# A helical minibinder against a eukaryotic flavoprotein domain

The starting design was a 63-residue minibinder that laid two helices against its target, a eukaryotic flavoprotein domain-containing protein.

Target sequence: MSVVNVLLGVTGSVATIKLLELIDKLKSSFEAKQLKCEIRVVFTSKSKHFCDPTALPSNVQSFTDEDEWGHWKQKGDPVVHIDLRRWADVFVVAPLSANTLAKLANGLSDNLLTCVARAWDVQKPFIVFPAMNTLMWEHAFTSRHIATIVELGTVVVPPVSKELACGDTGVGALPPVDDVAKKVVEAARGELG

Starting design: MSRRERRRRLRNFRRFARLSLEFFFENNSPDEPGFRRFFRQLIRQLIAIFRLLVLGEDDDAAD

Computed backbone of the complex, before any changes:
């Protein structure tokens, strides 16, 4: 029975409230392809405003910046971001906030998630799903940052439109979690090109 | 930039463009308000990213 190790990063976007639903859809989507998946979740500091790591199912490990820098280290202790990149078969960031997109585009590695990305194996799939306010999505920096990470080989799945509170419609929403999970399975199987 | 690097960048752009169009048409209907506006916005963004990624143009230099 083949097992796919999915490393899932969540960031400071309201779409992080969908994390538990996404985990369920990932498990069912891999099962539909007769694969098991193991999921580990990396939280950025701001993502915890939208989902408490303790709310995860008991079989889903969570990791935070505290795991990398919150403990006194001894010789022989694991380096968390290296262990995670070695364990993972596919690296997913959903949602990818505008802030973390900028960090990825500029090679910053100031938290656990960006340290994993900075050490990521270019031969393994890395797929991201930007989600942000429409005005941030429309900003010129967004196109520049996307172009940069696409150049580096990152798979980027753009956000979709949604109705705004004022009745207008704007682009910036995370795609339906069913569609996110489907693209993750395709990425893990080498099917996205 | 070398021809090999340009081909790699074009391949990466084509994947991004394909995913962008796929998700656009899956989530937008021609009958709904805003369809033409969002399509033009998508095309403008794809052109901007193509210029940055494949042609190597500086966004500040474009205007």
């Amino acid at each position: 029975m083949s097992v796919v190790n999915v490393l899932l990063g969540v960031t400071g976007s309201v779409a992080t409230i969908k994390l538990l639903e996404l985990i369920d859809k990932l498990k069912s989507s891999f099962e539909a392809k007769q694969l098991k998946c193991e999921i580990r979740v990396v939280f950025t500091s701001k993502s915890k405003h939208f989902c408490d790591p303790t709310a995860l199912p008991s079989n889903v490990q969570s990791f935070t910046d505290e795991d990398e820098w919150g403990h006194w280290k001894q010789k022989g202790d694991p380096v968390v971001h290296i262990d995670l990149r070695r364990w993972a078969d596919v690296f997913v960031v959903a949602p990818l906030s505008a802030n973390t997109l900028a960090k990825l585009a500029n090679g910053l590695s100031d938290n656990l998630l960006t340290c994993v990305a900075r050490a990521w194996d270019v031969q393994k799939p890395f797929i991201v799903f930007p989600a942000m306010n429409t005005l941030m999505w429309e900003h010129a920096f967004t196109s520049r940052h996307i172009a940069t990470i696409v150049e580096l080989g990152t798979v980027v799945v753009p956000p979709v439109s949604k109705e705004l509170a004022c009745g207008d419609t704007g682009v910036g929403a995370l795609p339906p979690v069913d569609d996110v999970a489907k693209k993750v399975v395709e990425a893990a199987r080498g099917e996205l090109g | 930039m070398s021809r090999r690097e340009r081909r790699r960048r074009l391949r990466n752009f084509r994947r991004f463009a394909r995913l962008s169009l796929e998700f656009f048409f899956e989530n937008n209907s021609p009958d709904e308000p805003g369809f033409r506006r969002f399509f033009r916005q998508l095309i403008r963004q794809l052109i901007a990213i193509f210029r940055l990624l494949v042609l190597g143009e500086d966004d500040d230099a474009a205007d």

The binder's first helix ran from the target's Glu151 across a hydrophobic stretch, Val155 to Pro158, and on to Lys183. Its second helix covered the target's Trp137 and the helical face from Ser143 to Glu151. All structures and binding changes described here were computed, not measured.

## Phenylalanine in place of Gln45

Gln45, in the binder's second helix, rested against the target's Trp137. The phenylalanine variant was predicted to bind far less strongly than the starting design, which remained the running best. No reliable pose emerged, so contacts could not explain the loss.

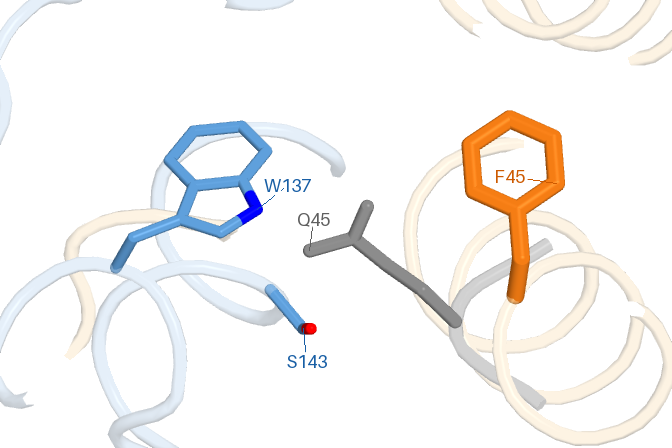
Phenylalanine in place of Gln45, overlaid on the earlier pose near the target's Trp137 and Ser143, with the old side chain gray, the new one orange and target residues blue. Throughout, dashed lines are the polar contacts of just the one model drawn; the text goes by what most predictions agree on, which may be fewer bonds.

## Isoleucine in place of Leu19

Leu19, in the first helix, leaned on the target's Lys183. With isoleucine, the binder ended up binding better in the model, and the mutation was kept. The new side chain lay against the target's Val157. Branching nearer the backbone probably brought its bulk to a more hydrophobic partner.

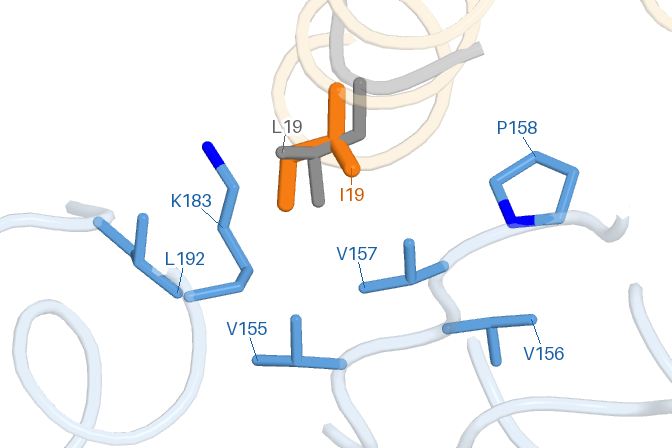
Isoleucine in place of Leu19, with the target's Val155 to Pro158, Lys183 and Leu192.

## Valine in place of Ile19

Ile19 sat against the target's Val157. The valine variant was compared with the running best, and its predicted binding was judged worse, so isoleucine stayed. Valine still reached Val157, but the binder's Phe16 lost touch with the target's Pro158. One carbon smaller, valine may have filled the site less completely.

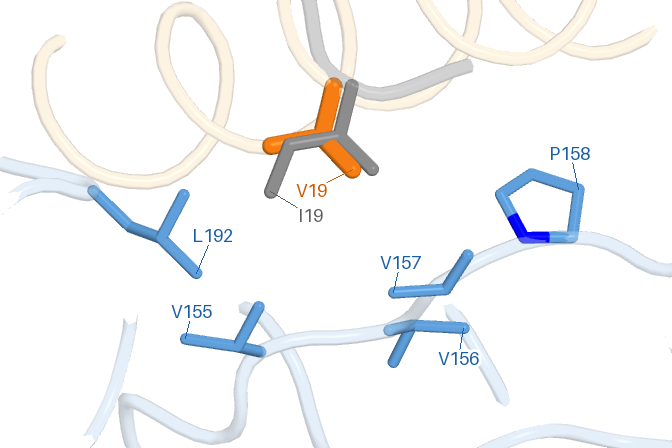
Valine in place of Ile19, with the target's Val155 to Pro158 and Leu192.

## Asparagine in place of Asp63

Asp63, the binder's last residue, had no lasting contact with the target. The asparagine variant seemed, by prediction, to bind about as strongly as the running best and was not kept. Asparagine also stayed clear of the target, so the charge here probably mattered little.

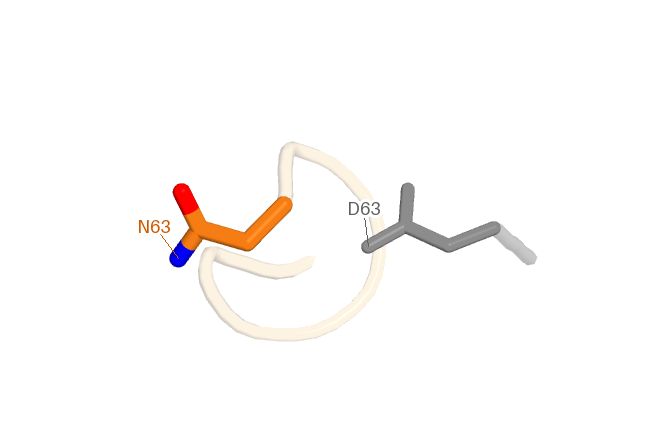
Asparagine in place of Asp63, with the old binder overlaid on the new pose and no target residue near enough to draw.

## Phenylalanine in place of Ile19

This mutation put an aromatic ring where isoleucine met the target's Val157. Predicted binding ended up far worse, and isoleucine was retained. The variant could not be placed on the target with confidence. The ring may have been too bulky for a site that seemed sensitive to both size and shape.

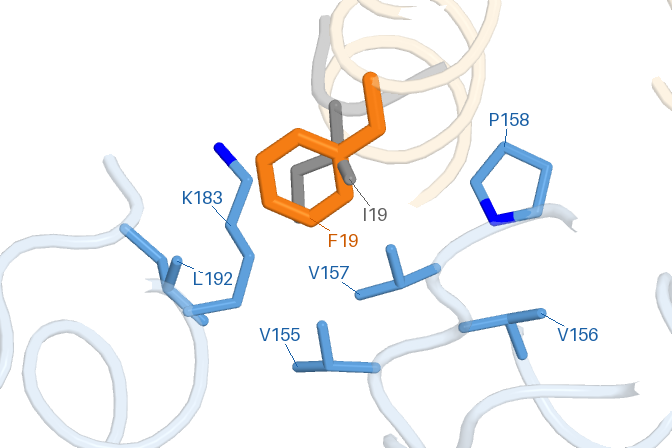
Phenylalanine in place of Ile19, with the target's Val155 to Pro158, Lys183 and Leu192.

## Methionine in place of Ala48

Ala48, in the second helix, made no regular contact with the target. The methionine variant's computed binding was judged equivalent to that of the running best, and alanine stayed. Methionine reached the target's Ser143, which gained a hydrogen bond from the binder's Gln45 but lost its contact with the binder's Ile49. These changes may have cancelled out.

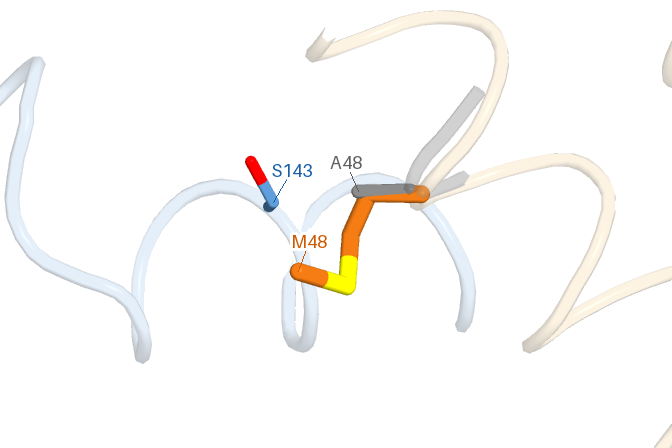
Methionine in place of Ala48, with the target's Ser143.

## Glutamate in place of Ser20

Ser20, in the first helix, lay against the target's Pro158 in the starting design. The glutamate variant was predicted to bind far less strongly than the running best and was dropped. Its pose was uncertain, but a longer, charged side chain would plausibly fit poorly against a nonpolar proline ring.

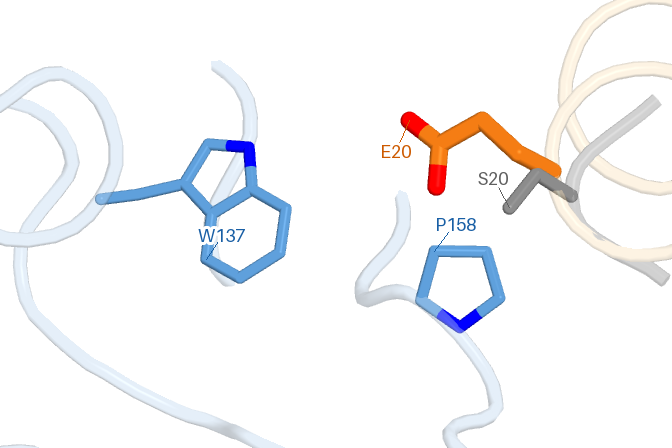
Glutamate in place of Ser20, with the target's Trp137 and Pro158.

## Phenylalanine in place of Arg15

Arg15, in the first helix, hydrogen-bonded to the target's backbone at Gly153 and Gly193 and lay along its Val155 and Leu192. With phenylalanine, the binder ended up far worse in predicted binding, so arginine stayed.

The ring gave up those hydrogen bonds, kept the packing and also reached the target's Val157 and Lys183. Meanwhile, the binder's Asn12 and Phe16 both lost the target's Val150, and Asn12 lost its bond to the Glu151 backbone. The rigid ring may have shifted the helix at its neighbours' expense.

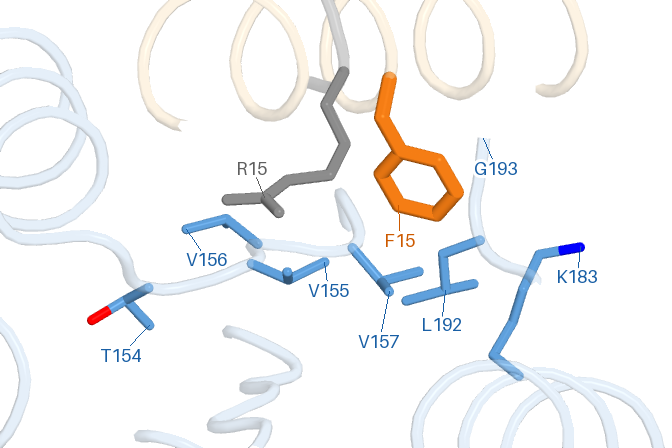
Phenylalanine in place of Arg15, with the target's Thr154 to Val157, Lys183, Leu192 and Gly193.

## Alanine in place of Leu53

Leu53, in the second helix, pressed against the target's Val150 and Glu151. The alanine variant's predicted binding was judged better, and it became the running best, carrying Ile19 and Ala53.

Alanine touched the target's Ala147 instead. The binder's Arg8 gained a salt bridge to Glu151, although its Phe16 lost Pro158. Removing a bulky nonpolar group may have freed the glutamate to pair with arginine.

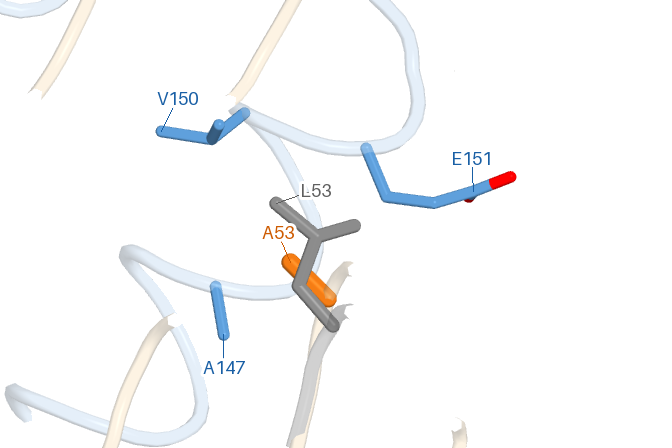
Alanine in place of Leu53, with the target's Ala147, Val150 and Glu151.

## Leucine in place of Arg15

Arg15 still bonded to the target's backbone at Gly153 and Gly193 and rested on Val155 and Leu192. The leucine variant appeared in the model to bind about as strongly as the running best and was not adopted. Leucine preserved the packing without the hydrogen bonds. Those bonds therefore seemed dispensable, which pointed to shape as the likelier problem with phenylalanine.

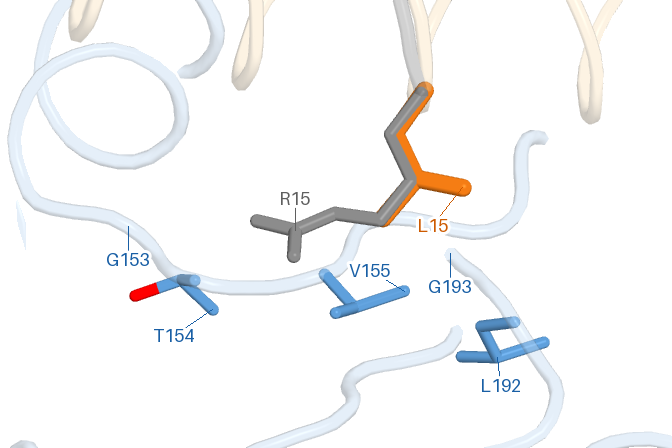
Leucine in place of Arg15, with the target's Gly153 to Val155, Leu192 and Gly193.

## Arginine in place of Ile49

Ile49, in the second helix, nestled against the target's Ser143, Ile146 and Ala147. With arginine, predicted binding ended up far worse, and isoleucine remained. Arginine kept Ile146 and Ala147 and traded Ser143 for Trp137, but formed no salt bridge. Placing an unpaired charge on this largely nonpolar patch was probably costly.

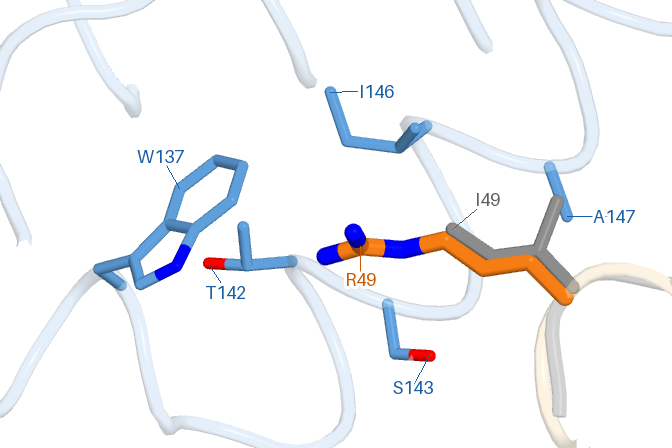
Arginine in place of Ile49, with the target's Trp137, Thr142, Ser143, Ile146 and Ala147.

## Methionine in place of Phe23

Phe23, in the first helix, touched the target's Val157, Pro175, Asp179 and Lys183. The methionine variant's computed binding was judged better, and Met23 joined Ile19 and Ala53 in the running best. Methionine held on to Val157 and Pro175 and withdrew from the charged residues. Its slimmer, flexible chain may have fitted the hydrophobic surface without crowding the polar rim.

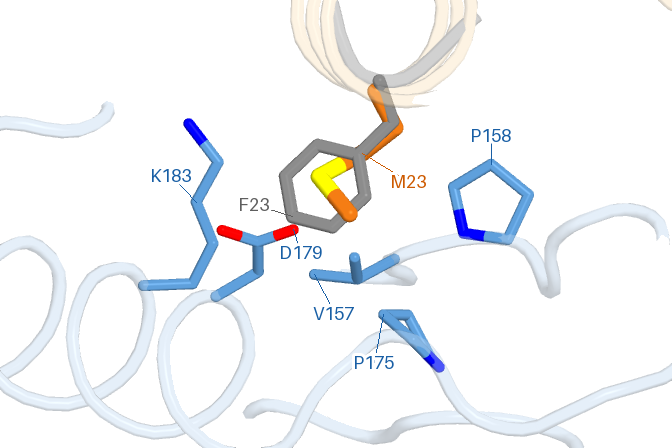
Methionine in place of Phe23, with the target's Val157, Pro158, Pro175, Asp179 and Lys183.

## Phenylalanine in place of Gln45, on the updated design

Gln45 still rested on the target's Trp137, now in a binder carrying Ile19, Met23 and Ala53. This variant was predicted to bind about as strongly as the running best, and glutamine stayed. The ring lay against the target's Trp137, Ser143 and Ile146, with no evident gain. Its earlier large penalty thus seemed to depend on the rest of the binder, though no single mutation could be credited with the difference.

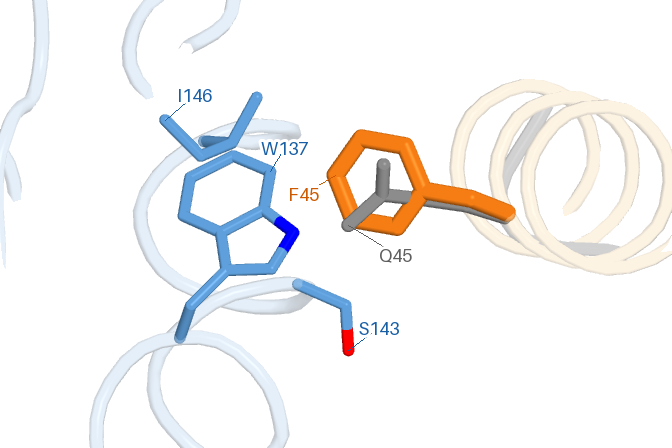
Phenylalanine in place of Gln45, with the target's Trp137, Ser143 and Ile146.

## Glutamine in place of Glu5

Glu5, early in the first helix, sat near the like-charged Glu151 of the target. With glutamine, the binder ended up binding about as well as before in the model, and the mutation was not kept. Glutamine made no persistent target contact. The repulsion it removed was perhaps already offset by the binder's Arg8 and Arg9.

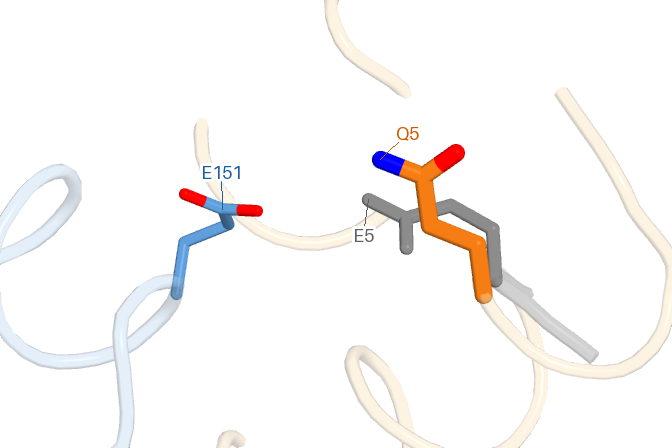
Glutamine in place of Glu5, with the target's Glu151.

## Arginine in place of Phe38

Phe38, in the second helix, covered the target's Ser161, Thr169, Gly170 and Val171. The arginine variant's predicted binding was judged equivalent, and phenylalanine remained. Arginine touched only Thr169, and the contacts did not explain why losing the rest cost so little.

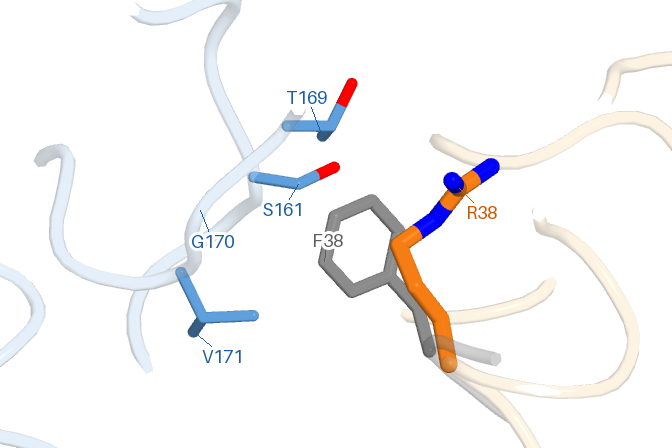
Arginine in place of Phe38, with the target's Ser161 and Thr169 to Val171.

## The final design

The best design overall carried isoleucine in place of Leu19, methionine in place of Phe23 and alanine in place of Leu53. It had a confidently modelled interface and was predicted to bind far better than the starting design.

Final design: MSRRERRRRLRNFRRFARISLEMFFENNSPDEPGFRRFFRQLIRQLIAIFRLAVLGEDDDAAD

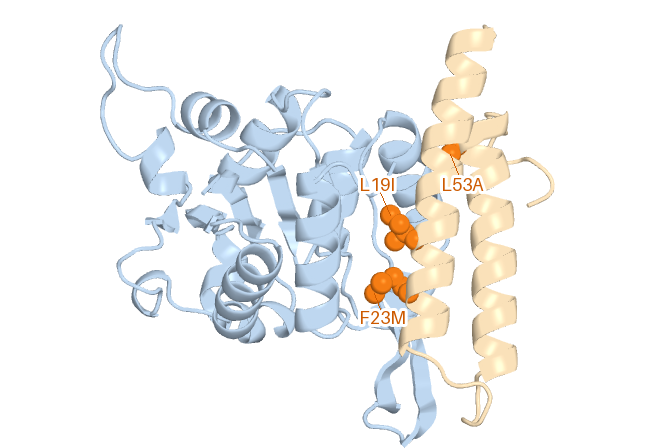
The whole final complex, with the target pale blue, the binder pale orange and the side chains that differ from the start as orange spheres.

## What this target wants from a binder

The predictions favored closely fitted, medium-sized nonpolar side chains around the target's Val157: isoleucine at binder position 19 and methionine at 23. On the target's helical face, they favored isoleucine at binder position 49 and a small alanine at 53, with the binder's Arg8 and Arg9 pairing with the target's Glu151. The binder's Phe16 and Leu52 also packed against that face but were never varied.

Binder position 15 accepted either arginine or leucine against the target's Val155 and Leu192, and the mutations at 5, 38, 48 and 63 made little predicted difference. The predictions argued against phenylalanine at 15 or 19, valine at 19, glutamate at 20 and arginine at 49, while phenylalanine at 45 was neutral at best. Overall, they favored a good fit over a broader footprint.